Fitting a nanobody to Fibronectin-binding A

A surface that mixes oily and polar groups poses two problems at once. A binder has to cover the hydrophobic side chains without crowding them, and it has to compensate any polar groups that it cuts off from water. This site on Fibronectin-binding A from commelinids is such a surface, with leucines, isoleucines and aromatic rings lying among charged residues on strands and loops.

Target sequence, possibly a single domain of the protein: MNTADVAAEVKCLRRLIGMRCANVYDITPKTYLFKLMNSSGITESGESEKVLLLMESGVRLHTTQYVRDKNTTPSGFTLKLRKHIRTRRLEDVRQLGYDRIILFQFGLGSNAHFVILELYAQGNILLTDSDFNVMTLLRSHRLL

Starting nanobody: EVQLVESGGGLVQAGGSLRLSCVASGITHKLIFMAWYRQPPGNERDWVATILVDLLSYADSVKGRFTVSRDNAKNTLYLQMNSLEPEDTATYYCWDLFSLIWGQGTLVTVSS

Here is the predicted structure of the unmutated complex.
């Protein structure tokens, strides 16, 4: 995805603000699925609204209708995400600068956690606390 | 409100070194979403370097010569510039990628 594609996708994904993270699944070592549910739990039709948000490190970010195969044993990265963002409300989605980096805010105040997706080079996904201390990440990247 | 103030610019001879500072106020993200840009005289702003959490990235023209660092206790971002060349002459800006606020810039002139 280029920078313009990221800007357009982020604009669309802002409609998900207010939904809660029900679960996280790893599909591949670089691909993660976030199951988001309506915070009220019920649509006007009486069904729970859900959205499946796919993040593929370095590649793509979008909603999806289904995912064929989920790992039955979650990765350590998935378990850390579940520990800190499951049940939390998505409070913000933003592009940082003009870059291919997207920040997702789960929760508010001192209990907020951030998921940061990098869509350039080999990519990355990071989890931070409310002070932006890195709690876990997919890849360490050597800075030059 | 976010405010960024660059300083440390000046006249330096080619091959010399200079350290720029960007003092920030109103930033809550501990300076992990920051960039340096430069605007050569009569030209558009060019990207120099970016801090994005765990990643420091540099433009090819400055790799190995420029280093970004930060001091969160002082709310200050630094750009260490070594082996300066006349082509490095520009006004240097820091940028908060989160709020999209720019500093006012500091002029660096590299003489031959």
């Amino acid at each position: 995805m280029n920078t313009a594609d990221v800007a357009a996708e982020v604009k669309c994904l802002r409609r998900l603000i207010g939904m809660r993270c029900a679960n996280v699944y790893d599909i591949t070592p670089k691909t993660y699925l976030f199951k988001l549910m309506n915070s009220s739990g019920i649509t006007e039709s009486g069904e729970s609204e859900k959205v499946l948000l796919l993040m593929e490190s370095g590649v793509r970010l979008h909603t999806t209708q289904y995912v064929r195969d989920k790992n039955t044993t979650p990765s350590g990265f998935t378990l850390k995400l579940r520990k800190h963002i499951r049940t939390r409300r998505l409070e913000d989605v933003r592009q940082l600068g003009y870059d291919r980096i997207i920040l997702f805010q789960f929760g508010l105040g001192s209990n907020a956690h951030f998921v940061i997706l990098e869509l350039y080079a080999q990519g990355n996904i990071l989890l931070t606390d409310s002070d932006f201390n890195v709690m876990t990440l997919l890849r360490s990247h050597r800075l030059l | 409100e976010v405010q960024l103030v660059e300083s440390g610019g000046g006249l330096v001879q080619a091959g010399g070194s200079l350290r720029l500072s960007c003092v920030a106020s109103g930033i809550t993200h501990k300076l992990i979403f920051m960039a340096w840009y430069r605007q050569p005289p009569g030209n558009e702003r060019d990207w120099v370097a970016t801090i994005l959490v765990d990643l420091l990235s540099y433009a090819d023209s400055v790799k190995g010569r420029f280093t970004v660092s930060r001091d969160n206790a002082k709310n200050t971002l630094y750009l260490q510039m070594n082996s300066l060349e006349p082509e490095d002459t520009a006004t240097y800006y820091c940028w908060d990628l989160f709020s999209l606020i720019w500093g006012q810039g500091t002029l660096v002139t590299v003489s031959s």

Every structure and binding outcome here comes from computation rather than experiment. Numbering runs sequentially along each chain, without an antibody scheme.

Initially, the nanobody's CDR1 loop gathers around target Phe132, CDR2 reaches target Ile101 and Leu126, and CDR3 follows the target from Arg94 to Tyr98. Each design is made from, and compared with, the best one so far, called the parent.

1. What does Leu52Lys do in CDR2? Result: It is predicted to be very harmful. The parent's leucine rests against target Ile101, whereas the lysine design cannot be placed reliably on the target. A likely reason is the cost of pushing a charge against a hydrophobic side chain.

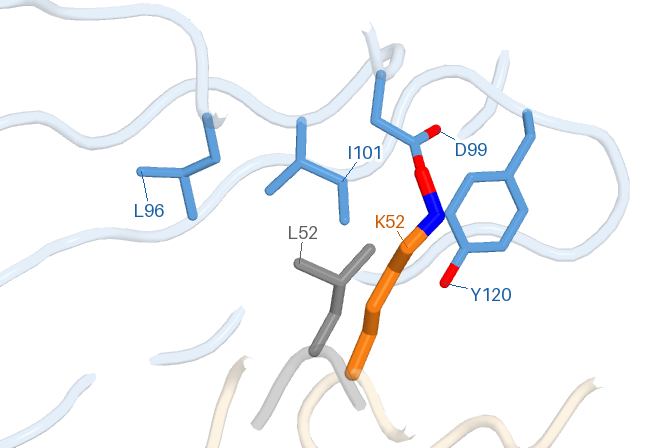
Leu52Lys near target Leu96, Asp99, Ile101 and Tyr120, with the old side chain gray, the new one orange and target residues blue. Here and below, any dashes link polar atoms that lie close in one sampled model; the discussion ignores those that don't recur across predictions.

2. How does Phe33Trp fare in CDR1? Result: The substitution is predicted to destabilize the complex severely. Binder Phe33 nestles among target Leu96, Leu103, Ile116 and Phe132, and with tryptophan no dependable binding arrangement emerges. The larger ring may be too much for this hydrophobic patch.

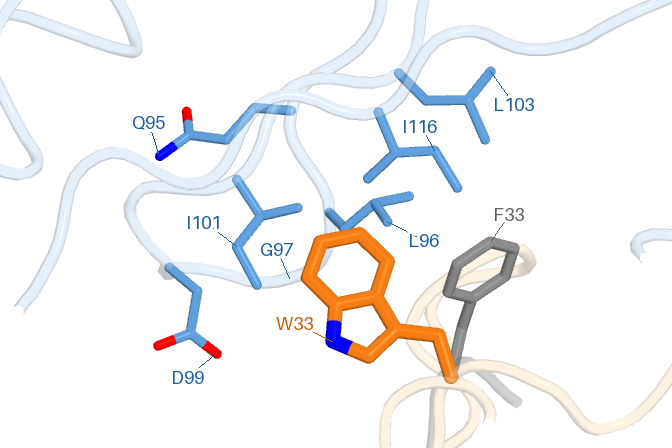
Phe33Trp overlaid on the parent's pose, with target residues including Leu96, Leu103 and Ile116.

3. What happens with Phe98Ile in CDR3? Result: This change is predicted to be harmful. Binder Phe98 lies against target Arg94 and Leu96, and its backbone hydrogen-bonds to that arginine. The new design's placement is uncertain, but a branched side chain may be a poor stand-in for a flat ring.

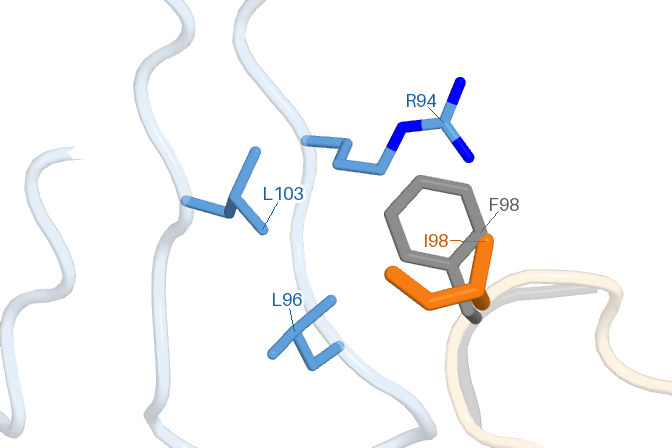
Phe98Ile beside target Arg94, Leu96 and Leu103.

4. What is the effect of Asp54Trp in CDR2? Result: It is predicted to be harmless, with no real gain, so the parent stays. The aspartate only grazes target Leu143, while tryptophan meets target Ile101, Ile116, Glu118 and Leu126 and hydrogen-bonds to Glu118. However, binder Phe33, Leu52 and Leu55 lose touch with target Ile116, Ile101 and His141, respectively. The gains and losses may cancel.

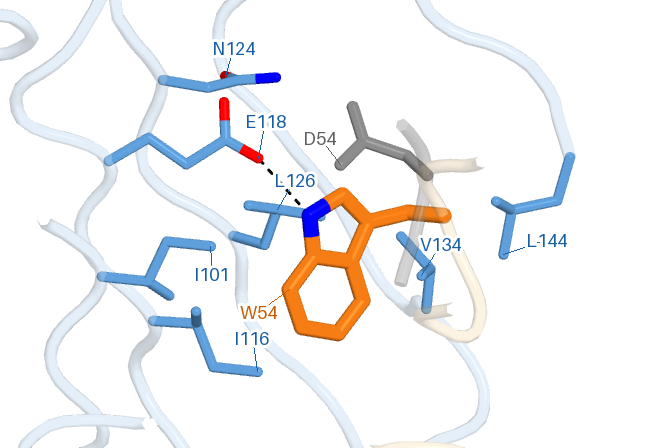
Asp54Trp among target residues including Ile101, Ile116, Glu118 and Leu126.

5. How does the complex respond to Leu100Asn in CDR3? Result: Predicted stability is about the same, and the substitution is not kept. Leucine touches target Gly97, but asparagine finds no lasting partner. Elsewhere, binder Ile51 picks up target Leu144, and binder Phe98 trades target Leu96 for Phe132, which may offset the loss.

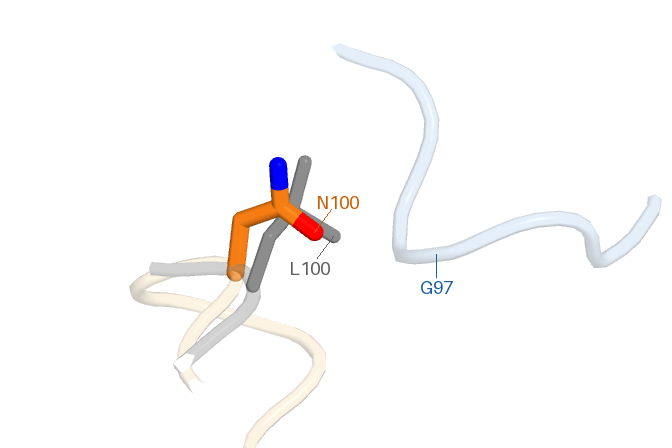
Leu100Asn next to target Gly97.

6. What comes of Ile32Lys in CDR1? Result: It is predicted to stabilize the complex, and this design becomes the parent. Lysine keeps isoleucine's contact with target Phe132 and adds hydrogen bonds to that residue's backbone and to target Asn133. Its hydrocarbon stem and polar tip seem to suit this mixed loop. Binder Lys30 also gains a salt bridge to target Asp131 and binder Leu100 reaches target Tyr98, although binder Leu55 slips off target His141.

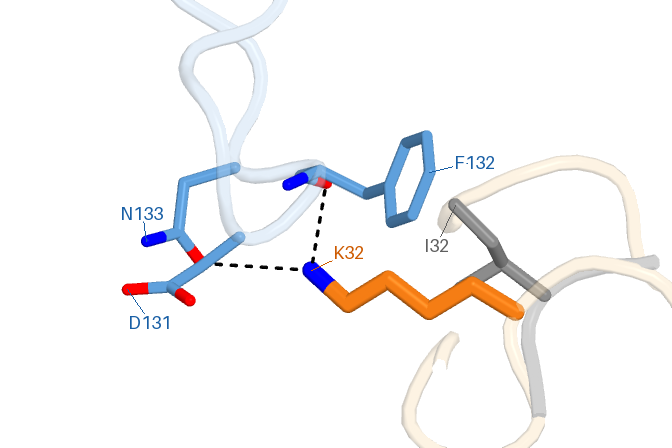
Ile32Lys with target Asp131, Phe132 and Asn133.

7. What does Phe33Gly do in CDR1? Result: The change is predicted to be harmful. In this parent the ring touches target Leu96, Ile116 and Phe132, while glycine holds no steady contact and probably leaves the patch uncovered. Binder Phe98 also exchanges its packing against target Arg94 for a backbone hydrogen bond, and binder Leu100 loses target Tyr98.

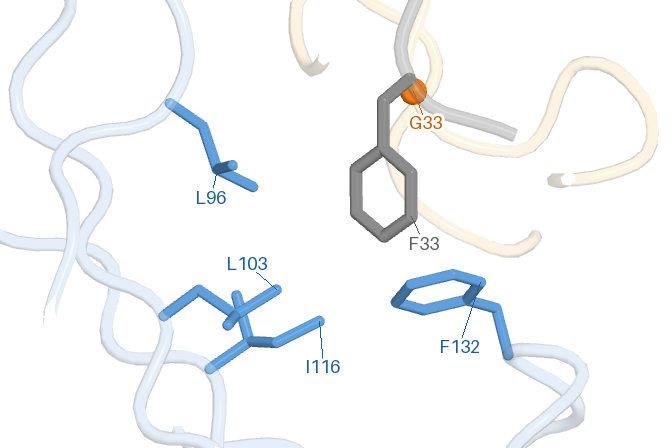
Phe33Gly facing target Leu96, Leu103, Ile116 and Phe132.

8. How does Phe98His play out in CDR3? Result: A large destabilization is predicted. Binder Phe98 now contacts target Arg94, Leu96, Leu103 and Phe132, and the histidine design yields no trustworthy bound structure. Together with the isoleucine result, this suggests that the position needs a side chain that is both aromatic and hydrophobic.

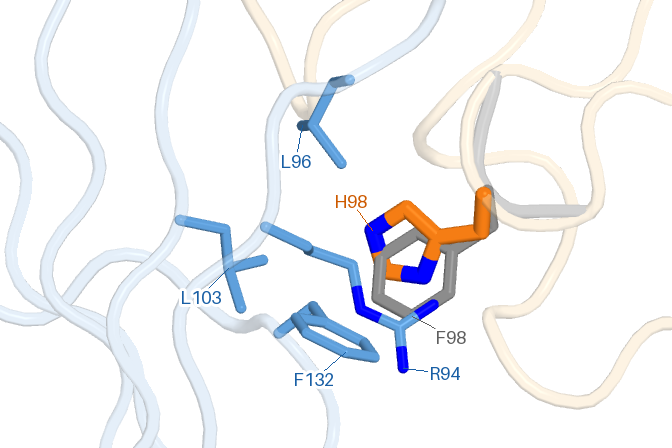
Phe98His overlaid on the parent's pose, with target Arg94, Leu96, Leu103 and Phe132.

9. What follows from Leu55Ile in CDR2? Result: The swap is predicted to be neutral and is not carried forward. Leucine brushes target Asn124, Leu126, His141 and Arg142, while isoleucine settles more firmly against Leu126 and His141. That closer contact brings no evident benefit.

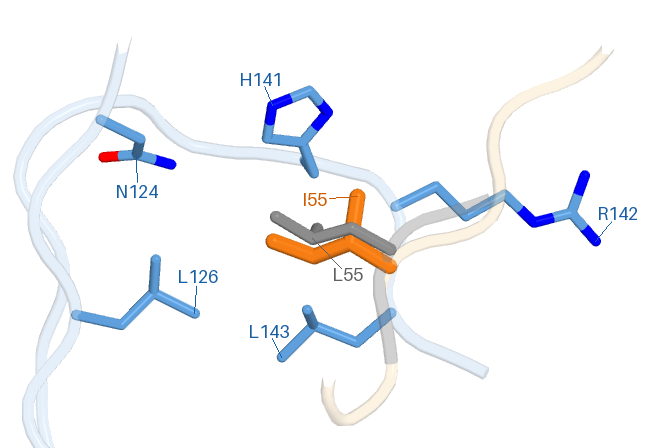
Leu55Ile amid target Asn124, Leu126, His141, Arg142 and Leu143.

10. What about His29Phe in CDR1? Result: It is predicted to be harmless, and the parent is unchanged. Either ring leans on target Phe132, so the two may do much the same job. The salt bridge between binder Lys30 and target Asp131 disappears without an apparent net cost.

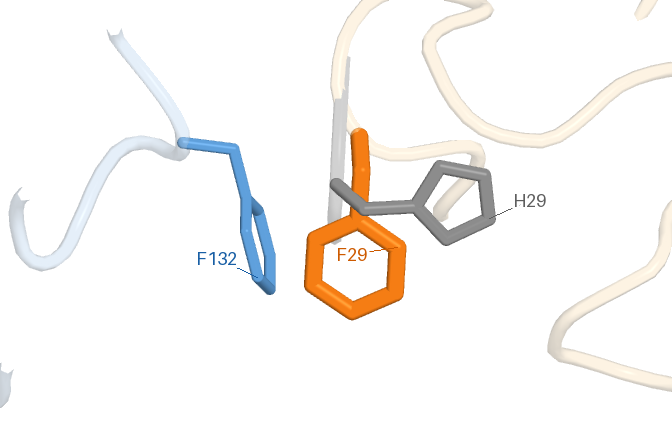
His29Phe alongside target Phe132.

11. How does Phe33Leu fare in CDR1? Result: This substitution is predicted to be helpful, and it joins Lys32 in the new parent. Leucine retains target Leu96 and Phe132 but gives up Ile116. Binder Leu55 gains target Leu143, while binder Phe98 gains a backbone hydrogen bond to target Arg94 and loses target Leu96. A somewhat smaller hydrophobic group may cover the patch while letting the other loops settle.

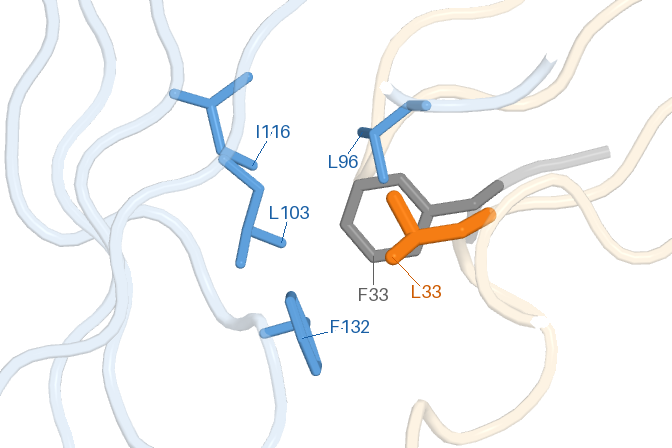
Phe33Leu with target Leu96, Leu103, Ile116 and Phe132.

12. What is the effect of Leu97His in CDR3? Result: It is predicted to destabilize the complex strongly. Like leucine, histidine touches target Leu96 and Gly97 and makes a backbone-to-backbone hydrogen bond with Gly97. Binder Lys30 even adds packing against target Asp131. The contacts do not explain this outcome, though burying a polar ring could be costly.

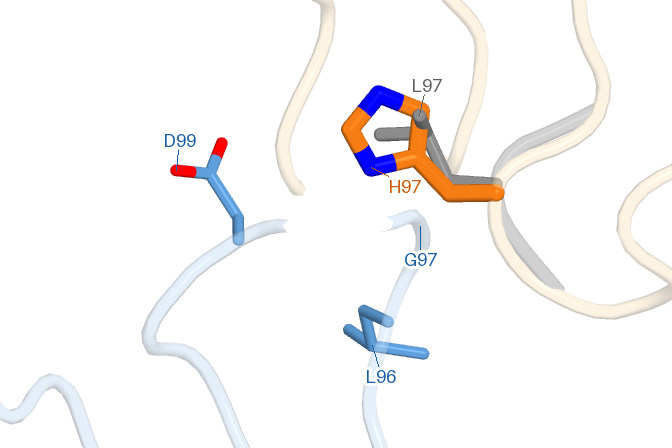
Leu97His near target Leu96, Gly97 and Asp99.

13. What happens with Leu33Ala in CDR1? Result: Alanine is predicted to be very harmful. Leucine's contacts with target Leu96 and Phe132 vanish, and binder Leu55 loses target Leu143, though binder Phe98 gains target Phe132. Taken together, the designs at position 33 suggest a size window, with glycine and alanine too small, tryptophan too large and leucine a better fit than phenylalanine.

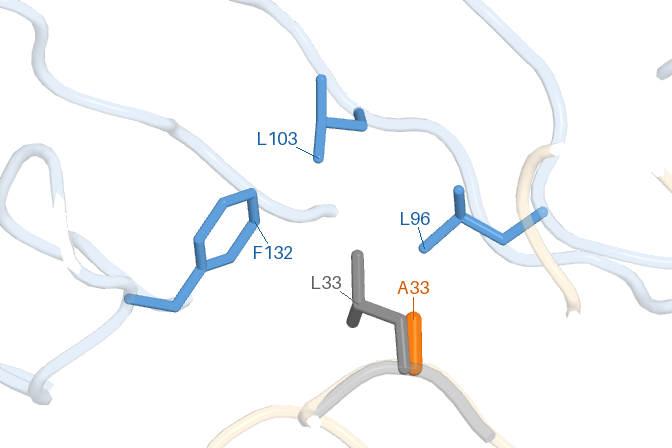
Leu33Ala facing target Leu96, Leu103 and Phe132.

14. What does Leu100Phe do in CDR3? Result: The design is predicted to form a less stable complex. Both side chains rest on target Gly97, so the ring adds bulk without finding another partner. The contacts alone leave the penalty unexplained.

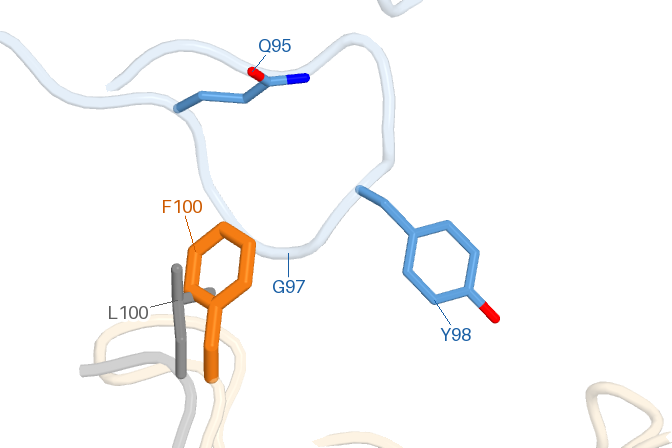
Leu100Phe beside target Gln95, Gly97 and Tyr98.

15. What comes of Asp54His in CDR2? Result: It is predicted to be harmless but no improvement, so aspartate stays. In this parent aspartate skims target Val134, whereas histidine lies against target Leu126, Val134 and Leu143. Binder Lys32 gains a hydrogen bond to the backbone of target Asp131, but binder Lys30's salt bridge there gives way to simple packing, and binder Leu97 loses target Leu96. As with tryptophan, local gains appear to be offset elsewhere.

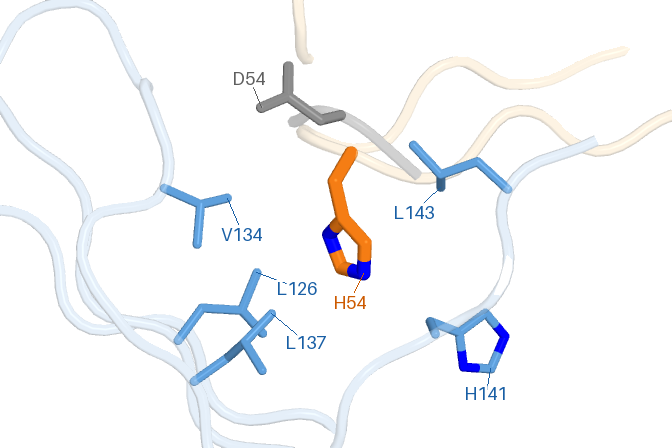
Asp54His among target residues including Leu126, Val134 and Leu143.

16. How does the complex respond to Leu100Arg in CDR3? Result: Arginine is predicted to be helpful, and the substitution is kept. Where leucine only touches target Gly97, arginine lies along target Gly97 and Tyr98 and hydrogen-bonds to target Gln95 and the Gly97 backbone. Binder Leu55 also gains target Leu126. Arginine's advantage plausibly comes from combining a reach that asparagine lacks with hydrogen-bond donors that the leucine and phenylalanine side chains lack.

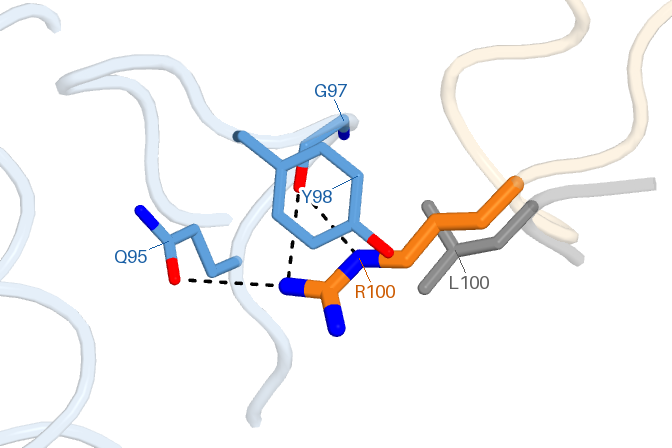
Leu100Arg with target Gln95, Gly97 and Tyr98.

The best design overall is Ile32Lys + Phe33Leu + Leu100Arg. It is predicted to bind far better than the starting nanobody, and its interface is modelled with confidence.

Final sequence: EVQLVESGGGLVQAGGSLRLSCVASGITHKLKLMAWYRQPPGNERDWVATILVDLLSYADSVKGRFTVSRDNAKNTLYLQMNSLEPEDTATYYCWDLFSRIWGQGTLVTVSS

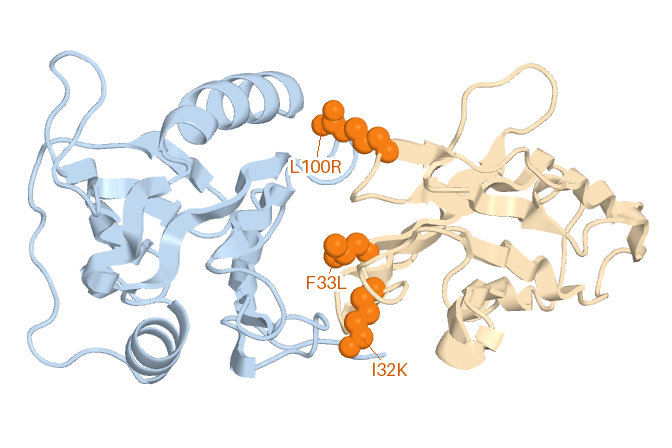
The whole final complex, with the target pale blue, the binder pale orange and the side chains from Ile32Lys + Phe33Leu + Leu100Arg as orange spheres.

For this target, the predictions favor a closely fitted hydrophobic center flanked by long side chains that can both pack and donate hydrogen bonds. At the center, binder position 33 does best with a medium-sized leucine against target Leu96 and Phe132. Binder Leu97 covers target Leu96 and pairs with the Gly97 backbone, binder Phe98 lies against target Arg94 and Leu103, and binder Leu52 meets target Ile101 and Ile116. On the flanks, the favored residues are binder Lys32, bonding to target Asn133 and the Phe132 backbone, and binder Arg100, bonding to target Gln95 and the Gly97 backbone.

Binder positions 29, 54 and 55 tolerate the substitutions tried, but extra contacts there bring no predicted gain. The predictions argue against lysine at 52, histidine at 97 or 98, isoleucine at 98, phenylalanine at 100, and a very small or very large side chain at 33.